The target was ScpB from a Thermoplasmata archaeon, a subunit of the SMC-Scp complex. Its site combined loops, strands and parts of helices, with prolines and aliphatic side chains lying among arginines and lysines. The binder was a nanobody of 114 residues. Every structure and outcome described here was computed, and none was tested in the laboratory.

The target sequence was: MAKGEDEKIIESLLFSSSKPISIDDMRRITGMDGRRIRKAIENLIDIHNNSDDSPVEIIRIENKYVMQLKREYAEKAREVAEPEIPPDILKTLALIAYHQPIRQADLRKLVGPKVYEHVDFLLEKKLIISKKLGTTELLTTSNYFPEYFGIESKRPEEIREFLARRMGLKGQE

The starting nanobody was: QVQLVESGGGLVQAGGSLRLSCAASGSDISELIVGWYRQAPGKQRELVAAINDLGNEVYADSVKGRFTLSRDNAKNTVYLQMNSLKPEDTAVYYCNVLEQGVYWGQGTQVTVSS

A model of the two together, with the target as the first chain:
């Protein structure tokens, strides 16, 4: 069965979401009525869950839906799965991206005492890099940052825009 | 892919001035974070100044107050104005995109005589 426009829209939501989405949430986001959404989900389940040609499946958890890898492929992908960044550390990463190149001491003025913990986390994940500037440390986002998040651009403006959207999505919850 | 080419070095007496140029191609300089580095003989390359895409500037303490960055978007170029030069400023100077700087150009030689 070929995907129609309704299926493409609903699949885009399920693909993009980090958590299960209710039919009511889908109605608010898309403007589609619930009958069309249920039919689209039904068709997507037939396309993905009931076919050997798809590595993903749609799971219903109570009244919500999520797209995930089928168990067979989830194990194979485990080594490349990226860990979730705590929201407060994500805010620190966004501050670095906006103000970079920024001295660690100046970042501390924005973040407070937790900055050292946050910077250590971000350095360990290779999302930022530290460079010497005389006797102090300068912080920037790393060349690995776009790969970690699966984005195509290393441009500072686009990196800031990406992080702002990601923080906005979490802020809406 | 961005290419950055340094120029403007030369021989100058202590206390003198030079202006270095970092000309970009392959990308708009207004979208880059550009750093100036220097490497004296027998020493490691060190960052001395940087300017981001928003125009914010940062300087090493050793050059602060003497070196000034500027940007000319029409010429797609970043400048490093070096005033009150000292013999210890003698080095090959390089510019590069701050994080993406894995490839280095030939640099431009600055020699400050006593």
């Amino acid at each position: 069965m070929a995907k129609g426009e309704d299926e493409k829209i609903i699949e885009s939501l399920l693909f993009s979401s980090s958590k299960p989405i209710s039919i009511d949430d889908m109605r608010r986001i898309t403007g589609m009525d619930g009958r069309r959404i249920r039919k689209a989900i039904e068709n997507l389940i037939d396309i993905h869950n009931n076919s050997d040609d798809s590595p993903v499946e749609i799971i219903r958890i109570e009244n919500k839906y999520v797209m995930q890898l089928k168990r067979e492929y989830a194990e194979k992908a485990r080594e490349v799965a990226e860990p979730e960044i705590p929201p407060d550390i994500l805010k620190t990463l966004a501050l670095i991206a906006y103000h970079q190149p920024i001295r660690q001491a100046d970042l501390r003025k924005l973040v407070g005492p937790k900055v050292y913990e946050h910077v250590d986390f971000l350095l360990e994940k290779k999302l930022i890099i530290s460079k010497k500037l005389g006797t102090t440390e300068l912080l920037t986002t790393s060349n690995y940052f776009p790969e970690y998040f699966g984005i195509e651009s290393k441009r500072p403006e686009e990196i800031r825009e990406f992080l702002a959207r990601r923080m906005g999505l979490k802020g809406q919850e | 892919q961005v290419q950055l080419v340094e120029s403007g070095g030369g021989l100058v007496q202590a206390g003198g001035s030079l202006r270095l140029s970092c000309a970009a191609s392959g990308s708009d300089i207004s979208e880059l974070i550009v750093g100036w580095y220097r490497q004296a003989p027998g020493k490691q390359r060190e960052l001395v100044a940087a300017i981001n895409d928003l125009g914010n500037e940062v300087y090493a303490d050793s050059v602060k107050g003497r070196f000034t960055l500027s940007r000319d978007n029409a010429k797609n170029t970043v400048y490093l104005q070096m005033n009150s030069l000292k013999p210890e400023d003698t080095a090959v100077y390089y510019c590069n995109v701050l994080e993406q700087g894995v490839y280095w150009g030939q640099g431009t030689q600055v020699t400050v005589s006593s």

Residues are numbered sequentially along each chain, without an antibody numbering scheme. In the starting model, the nanobody's CDR1 reached target R155, P156 and the loop bearing Q100 and P101. CDR2 met the same loop and extended to target R160, L133 and L138, while CDR3 lay against target K131, T140 and N143. Each candidate was made from the best design so far, the incumbent, and compared with it. All mutations were in the nanobody.

The first candidate combined N52→W in CDR2 with E99→I in CDR3. N52 had formed a hydrogen bond to the backbone of target Q100, and E99 had rested against target N143. The pair was predicted to impair binding severely, and the starting design was kept. The nanobody could no longer be placed with confidence. A bulky indole may not have fitted where the small amide sat, but neither mutation could be blamed alone.

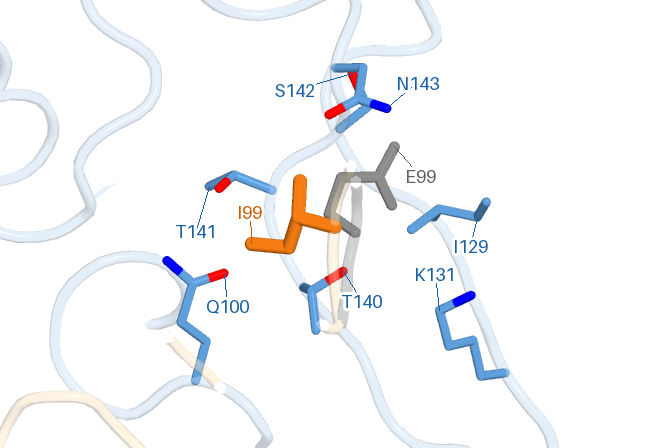
E99→I is overlaid on the earlier pose near target I129, S142 and N143, with the old side chain gray, the new one orange and target residues blue. These views use one predicted model apiece and draw its polar contacts as dashes; the description keeps to bonds found in a majority of the models.

The mutation L98→V shortened a CDR3 residue that touched target P101, K131 and T140 and hydrogen-bonded to K131 through its backbone. This candidate underperformed badly in silico and was set aside. No reliable binding geometry emerged. Valine is also hydrophobic, so the likely shortcoming was reach: it may have been too short to cover this part of the target.

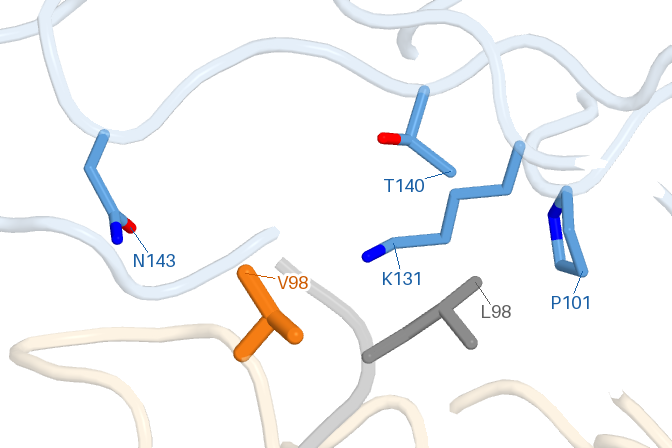
L98→V is superimposed on the earlier pose beside target P101, K131, T140 and N143.

Next, A50→L enlarged a CDR2 residue that only grazed target P101. The modelled interface deteriorated sharply, leaving the starting design in place. With no dependable pose to inspect, crowding could only be inferred. A light contact need not mean an empty pocket, and there may have been room for little more than a methyl group.

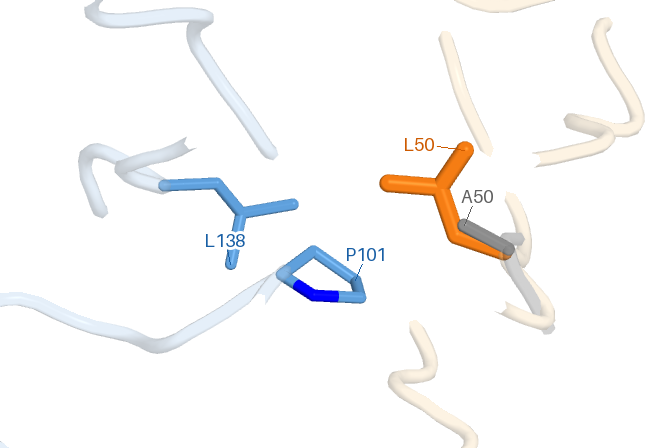
A50→L is shown with target P101 and L138.

In CDR1, E31→D removed a methylene from a glutamate that lay against target R155 and formed a salt bridge with it. The mutation was predicted to improve binding, and the candidate became the incumbent. D31 kept both the packing and the salt bridge, so the contacts did not explain the gain. Possibly the shorter side chain gave up less freedom in pairing with the arginine.

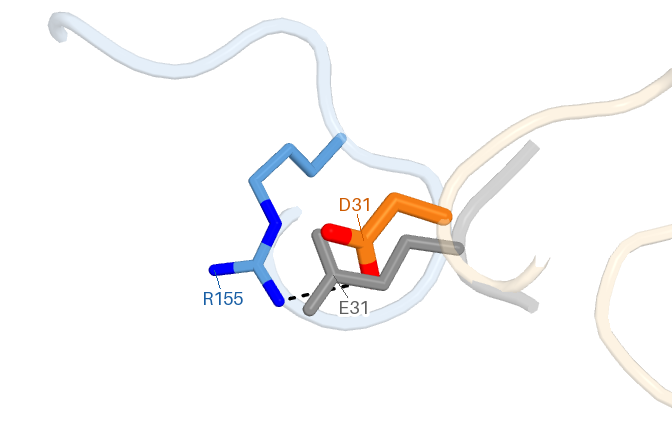
E31→D is shown beside target R155.

The following candidate carried V58→A and L98→I. In CDR2, V58 had contacted target P101, L133 and L138, while L98 in the incumbent touched target K131 and T140. The modelled interface improved, and both mutations were carried forward. A58 retained only P101, and I98 kept its packing and backbone hydrogen bond with K131 but left T140. Elsewhere, binder L47 met target L138, binder A50 settled against target P101, and binder D61 gained a salt bridge to target R103, which lost its hydrogen bond from the backbone of binder Y59. The pair may have let neighbouring residues seat better, although their separate contributions were unknown.

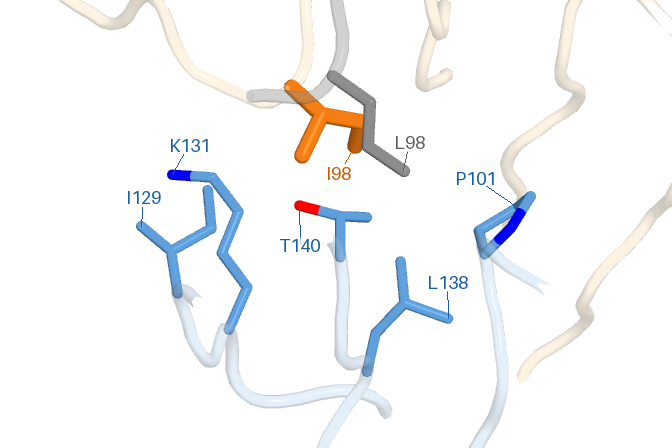
L98→I appears among target P101, I129, K131, L138 and T140.

With D31→N, a neutral amide replaced the carboxylate that was salt-bridged to target R155. The exchange was predicted to be tolerated, with no clear gain or loss, and D31 stayed. N31 formed a hydrogen bond to the same arginine. This suggested that a short polar partner for R155 mattered more than a formal charge.

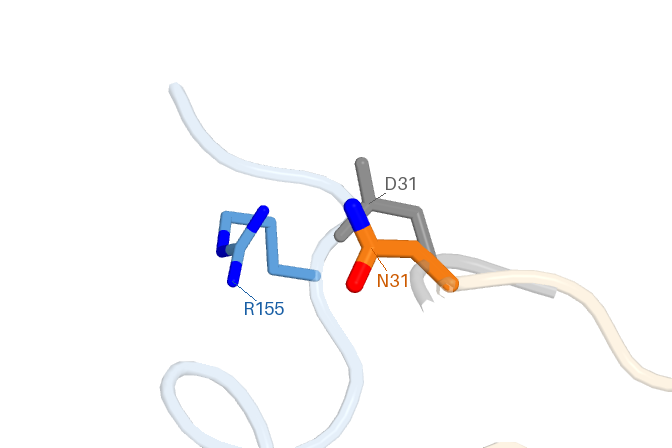
D31→N is drawn next to target R155.

The CDR2 mutations L54→I and E57→A came together. L54 had leaned on target R160, and E57 had only brushed target P101. The combination was predicted to be highly damaging and was dropped. The nanobody shifted, leaving I54 without a consistent partner and A57 faintly touching target K109 and L110. Binder D31 lost its hold on target R155, and binder N52 its packing against target Q100. Altered branching or the lost charge could have prompted the move, and this candidate did not distinguish between them.

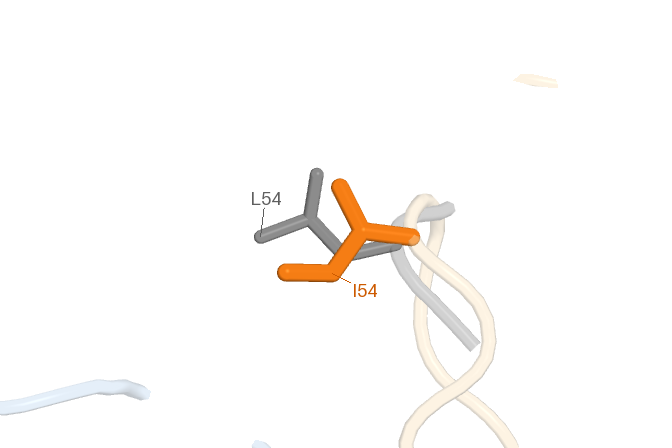
L54→I is shown with the old binder laid onto the new pose and no target residue near enough to draw.

Another candidate paired L54→I with I98→F, changing the leucine on target R160 and the isoleucine on target K131. It drew roughly level in silico, so the incumbent remained. I54 still touched R160, while F98 kept the backbone hydrogen bond and spread across target I129, K131, L138 and T140. Binder Y37 gained a hydrogen bond to target K131, and binder A58 reached target L138. An aromatic ring evidently fitted, though the added contacts brought no net benefit. The result also cast suspicion on E57→A in the previous candidate, unless F98 was offsetting a cost of I54.

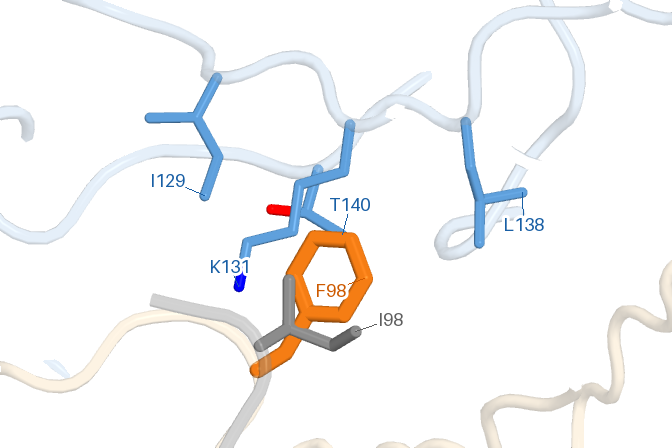
I98→F is shown with target I129, K131, L138 and T140.

The mutation I51→W placed a large aromatic group at a CDR2 position in marginal contact with target P101. It was predicted to impair binding greatly and was not retained. The complex had no well-defined arrangement. This position usually faces into the nanobody's core, so tryptophan may have distorted the support for CDR2.

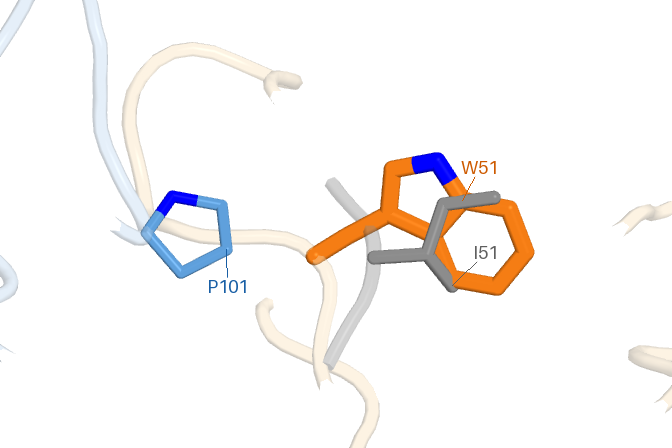
I51→W is overlaid on the earlier pose near target P101.

Proline came next, with L54→P replacing the leucine that rested on target R160. The candidate underperformed the incumbent by a wide margin in silico and was discarded. No trustworthy pose was found. Proline restricts the backbone and lacks an amide hydrogen, so it may have reshaped the CDR2 turn while offering less surface to the arginine.

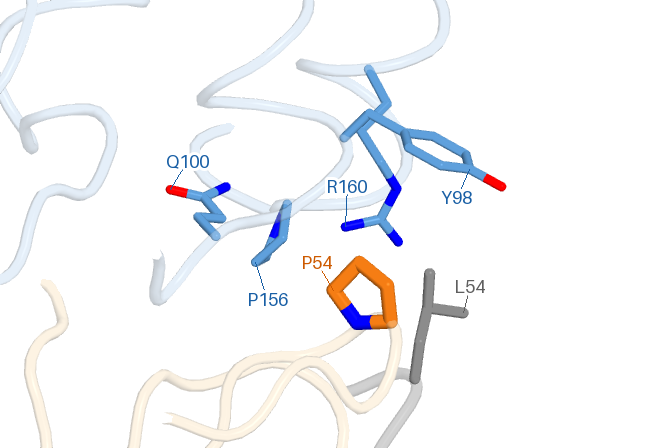
L54→P is superimposed on the earlier pose with target Y98, Q100, P156 and R160.

In CDR3, E99→D shortened a glutamate that by then lay against target I129 and N143. The modelled interface deteriorated severely, and E99 was kept. The nanobody's placement became uncertain. Since the charge was unchanged, glutamate's length probably mattered, with its methylenes providing packing and carrying the carboxylate toward polar partners. The same substitution had thus produced opposite outcomes at binder positions 31 and 99.

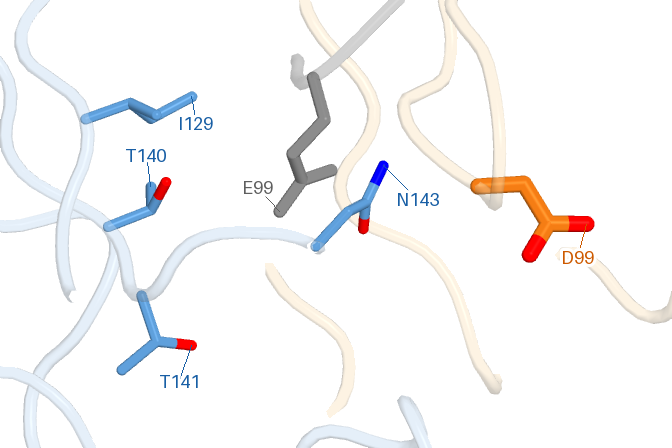
E99→D is laid onto the earlier pose beside target I129, T140, T141 and N143.

The next candidate joined E57→T in CDR2 to G101→D in CDR3. E57 had skimmed target P101, and binder G101 had no persistent contact. Together they were predicted to be advantageous, and both entered the incumbent. T57 still only skimmed the proline, and D101 had no steady partner in this model. Binder D31 gained packing against target P156, while binder N56 lost a hydrogen bond to the backbone of target Y98. These contacts gave no clear explanation, though threonine's preference for strands or a better-placed negative charge might have helped.

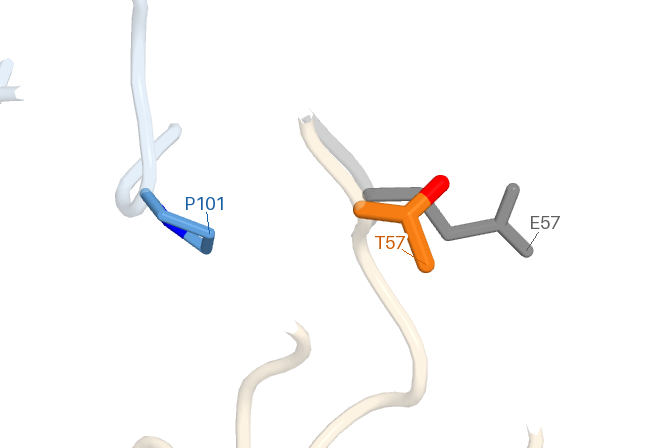
E57→T is shown near target P101.

With N56→I, a hydrophobic side chain replaced a CDR2 amide that lightly touched target Y98, H99, Q100 and P101. This candidate outperformed the incumbent in silico and succeeded it. I56 made the same glancing contacts, leaving the cause unresolved. Asparagine had already lost its hydrogen bond to target Y98, so perhaps a nonpolar group was less costly to shield from water at this edge.

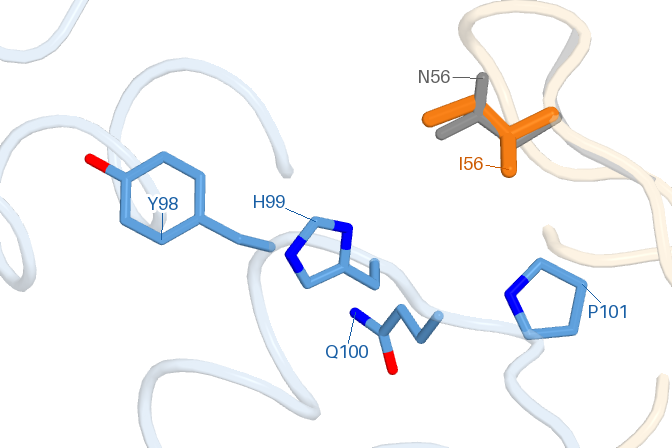
N56→I appears alongside target Y98, H99, Q100 and P101.

D31→M and L54→E were then introduced together. D31 had paired with target R155 and touched target P156, while L54 lay along target R160. The pair was predicted to be very damaging, and neither mutation was adopted. M31 packed against R155 with no salt bridge, and E54 formed one with R160. The new ion pair apparently could not make up for the lost polar interaction at position 31, the lost nonpolar packing at position 54, or both.

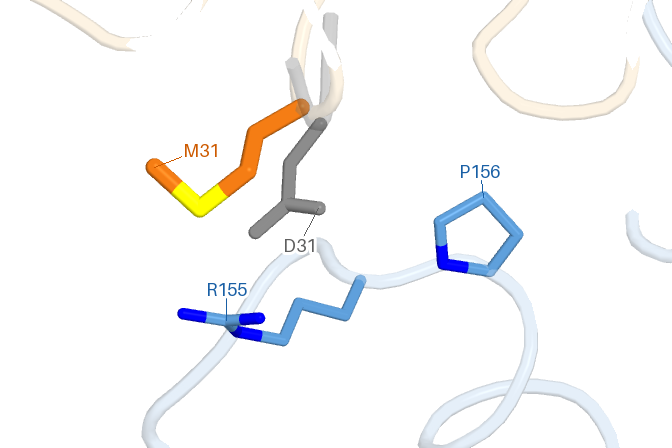
D31→M is drawn with target R155 and P156.

The mutation N52→Q lengthened the amide that hydrogen-bonded to the backbone of target Q100 and touched target P101. The modelled interface deteriorated markedly, so N52 stayed. Q52 still met P101, but the hydrogen bond was gone. Binder D53 and L54 also lost target R160, and binder D31 lost target P156. A backbone partner has little freedom to adjust, and the extra methylene probably misplaced the amide and disturbed its neighbours.

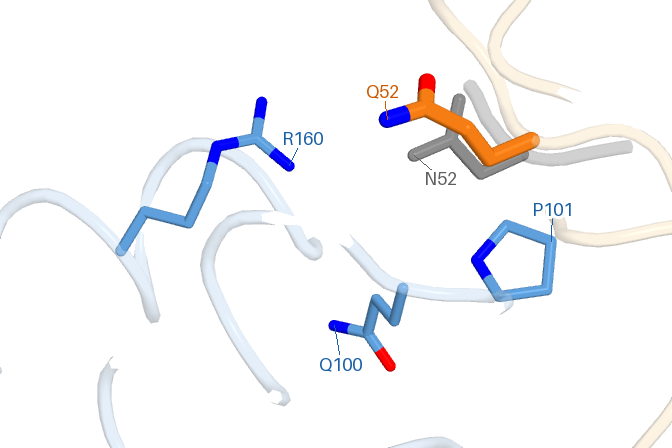
N52→Q is shown among target Q100, P101 and R160.

Another pairing was I33→T with N52→D. In CDR1, I33 had covered target Q100, P101 and T140, while N52 bonded to the backbone of that same Q100. This candidate was predicted to impair binding heavily and was rejected. It yielded no convincing pose. Threonine would offer less nonpolar surface, and a charged aspartate cannot donate a side-chain hydrogen bond as asparagine can. Either change might have been responsible.

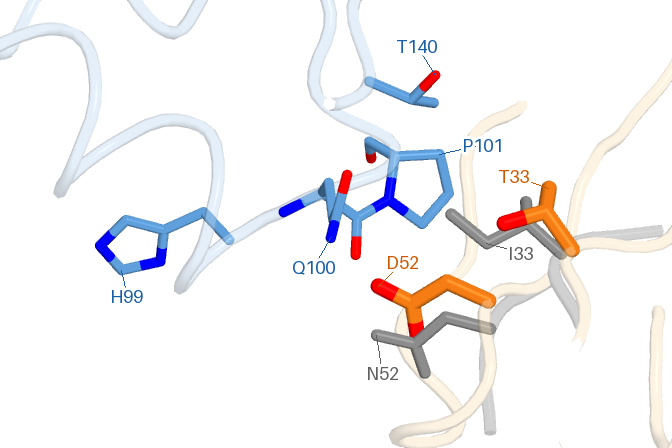
I33→T and N52→D are overlaid on the earlier pose with target H99, Q100, P101 and T140.

D31→F and A58→I enlarged, respectively, the aspartate on target R155 and P156 and the alanine on target P101. In silico the candidate greatly underperformed, and the incumbent held. F31 touched P156 but lost R155. I58 reached target P101, R103, L133 and L138, the backbone of binder Y59 regained its bond to target R103, and binder I98 met target T140. However, binder L47, A50 and E99 lost their respective contacts with target L138, P101 and I129. This partly reversed the rearrangement seen when A58 arrived, suggesting that bulk here propped the surfaces apart, although losing the polar partner for R155 could also account for the result.

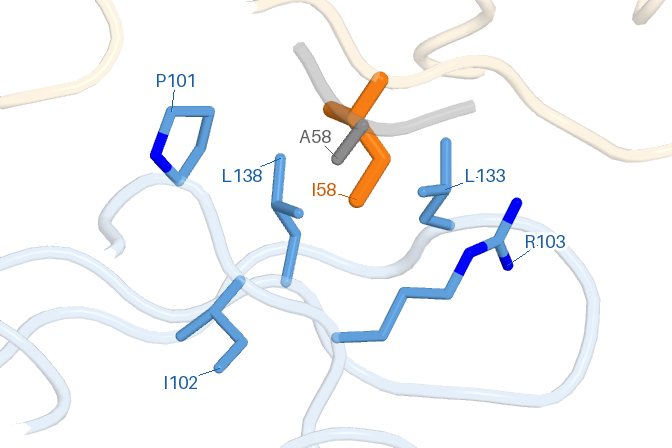
A58→I is shown with target P101, I102, R103, L133 and L138.

The mutation E99→Y replaced a glutamate that packed against target I129, S142 and N143 and hydrogen-bonded to both the backbone and side chain of N143, while lying near the like charge of target E62. It was predicted to impair binding, though less drastically than E99→D, and was not kept. Y99 retained only packing against N143, and binder I98 gained contact with target T140. The lost hydrogen bonds and packing probably outweighed any relief from charge repulsion.

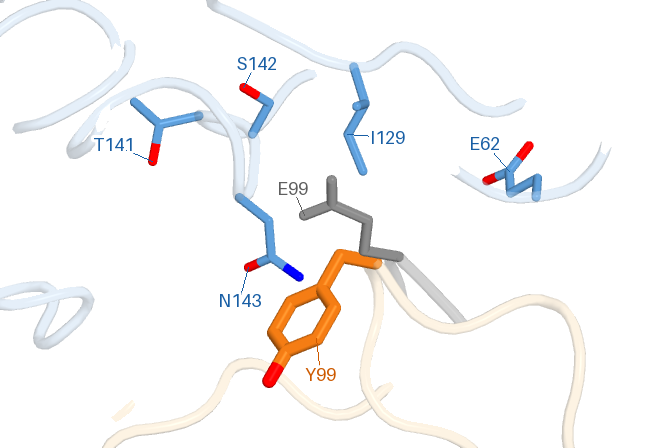
E99→Y appears with target E62, I129, T141, S142 and N143.

The best design overall was the incumbent established by N56→I, which carried E31→D, N56→I, E57→T, V58→A, L98→I and G101→D. It far outperformed the starting nanobody in silico, and its interface was predicted with confidence. In its model, binder D101 formed a salt bridge with target K131 that had not been evident when the mutation first appeared.

Its sequence was: QVQLVESGGGLVQAGGSLRLSCAASGSDISDLIVGWYRQAPGKQRELVAAINDLGITAYADSVKGRFTLSRDNAKNTVYLQMNSLKPEDTAVYYCNVIEQDVYWGQGTQVTVSS

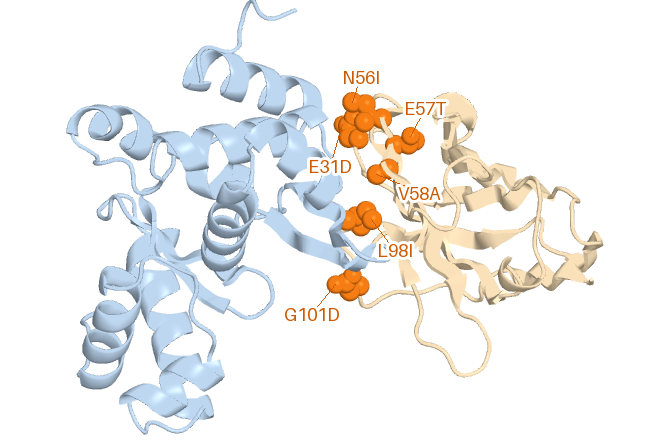
The whole final complex is shown with the target pale blue, the binder pale orange and the side chains that differ from the start as orange spheres.

Taken together, the predictions favored a close fit around target Q100 and P101, with binder I33 supplying nonpolar cover, N52 a short amide for the target backbone, and A50 and A58 small side chains. Beside this loop they preferred isoleucine to asparagine at binder position 56. Target R155 was best served by a short polar residue at position 31, either aspartate or asparagine, and target R160 by the charge of binder D53 together with the aliphatic surface of L54. From the nanobody's framework, L47 covered target L133 and L138, and D61 paired with target R103.

In CDR3, the predictions favored a hydrophobic residue larger than valine at position 98, with its backbone bonded to target K131, and a glutamate at position 99 to engage target N143. Binder T57 and D101 were supported only as a pair. The changes to avoid were added bulk at binder positions 50 to 52, proline at 54, valine at 98, and aspartate or tyrosine at 99. Large hydrophobic residues at 31 and 58, threonine at 33, glutamate at 54 and alanine at 57 were also disfavored, on the weaker evidence of paired mutations.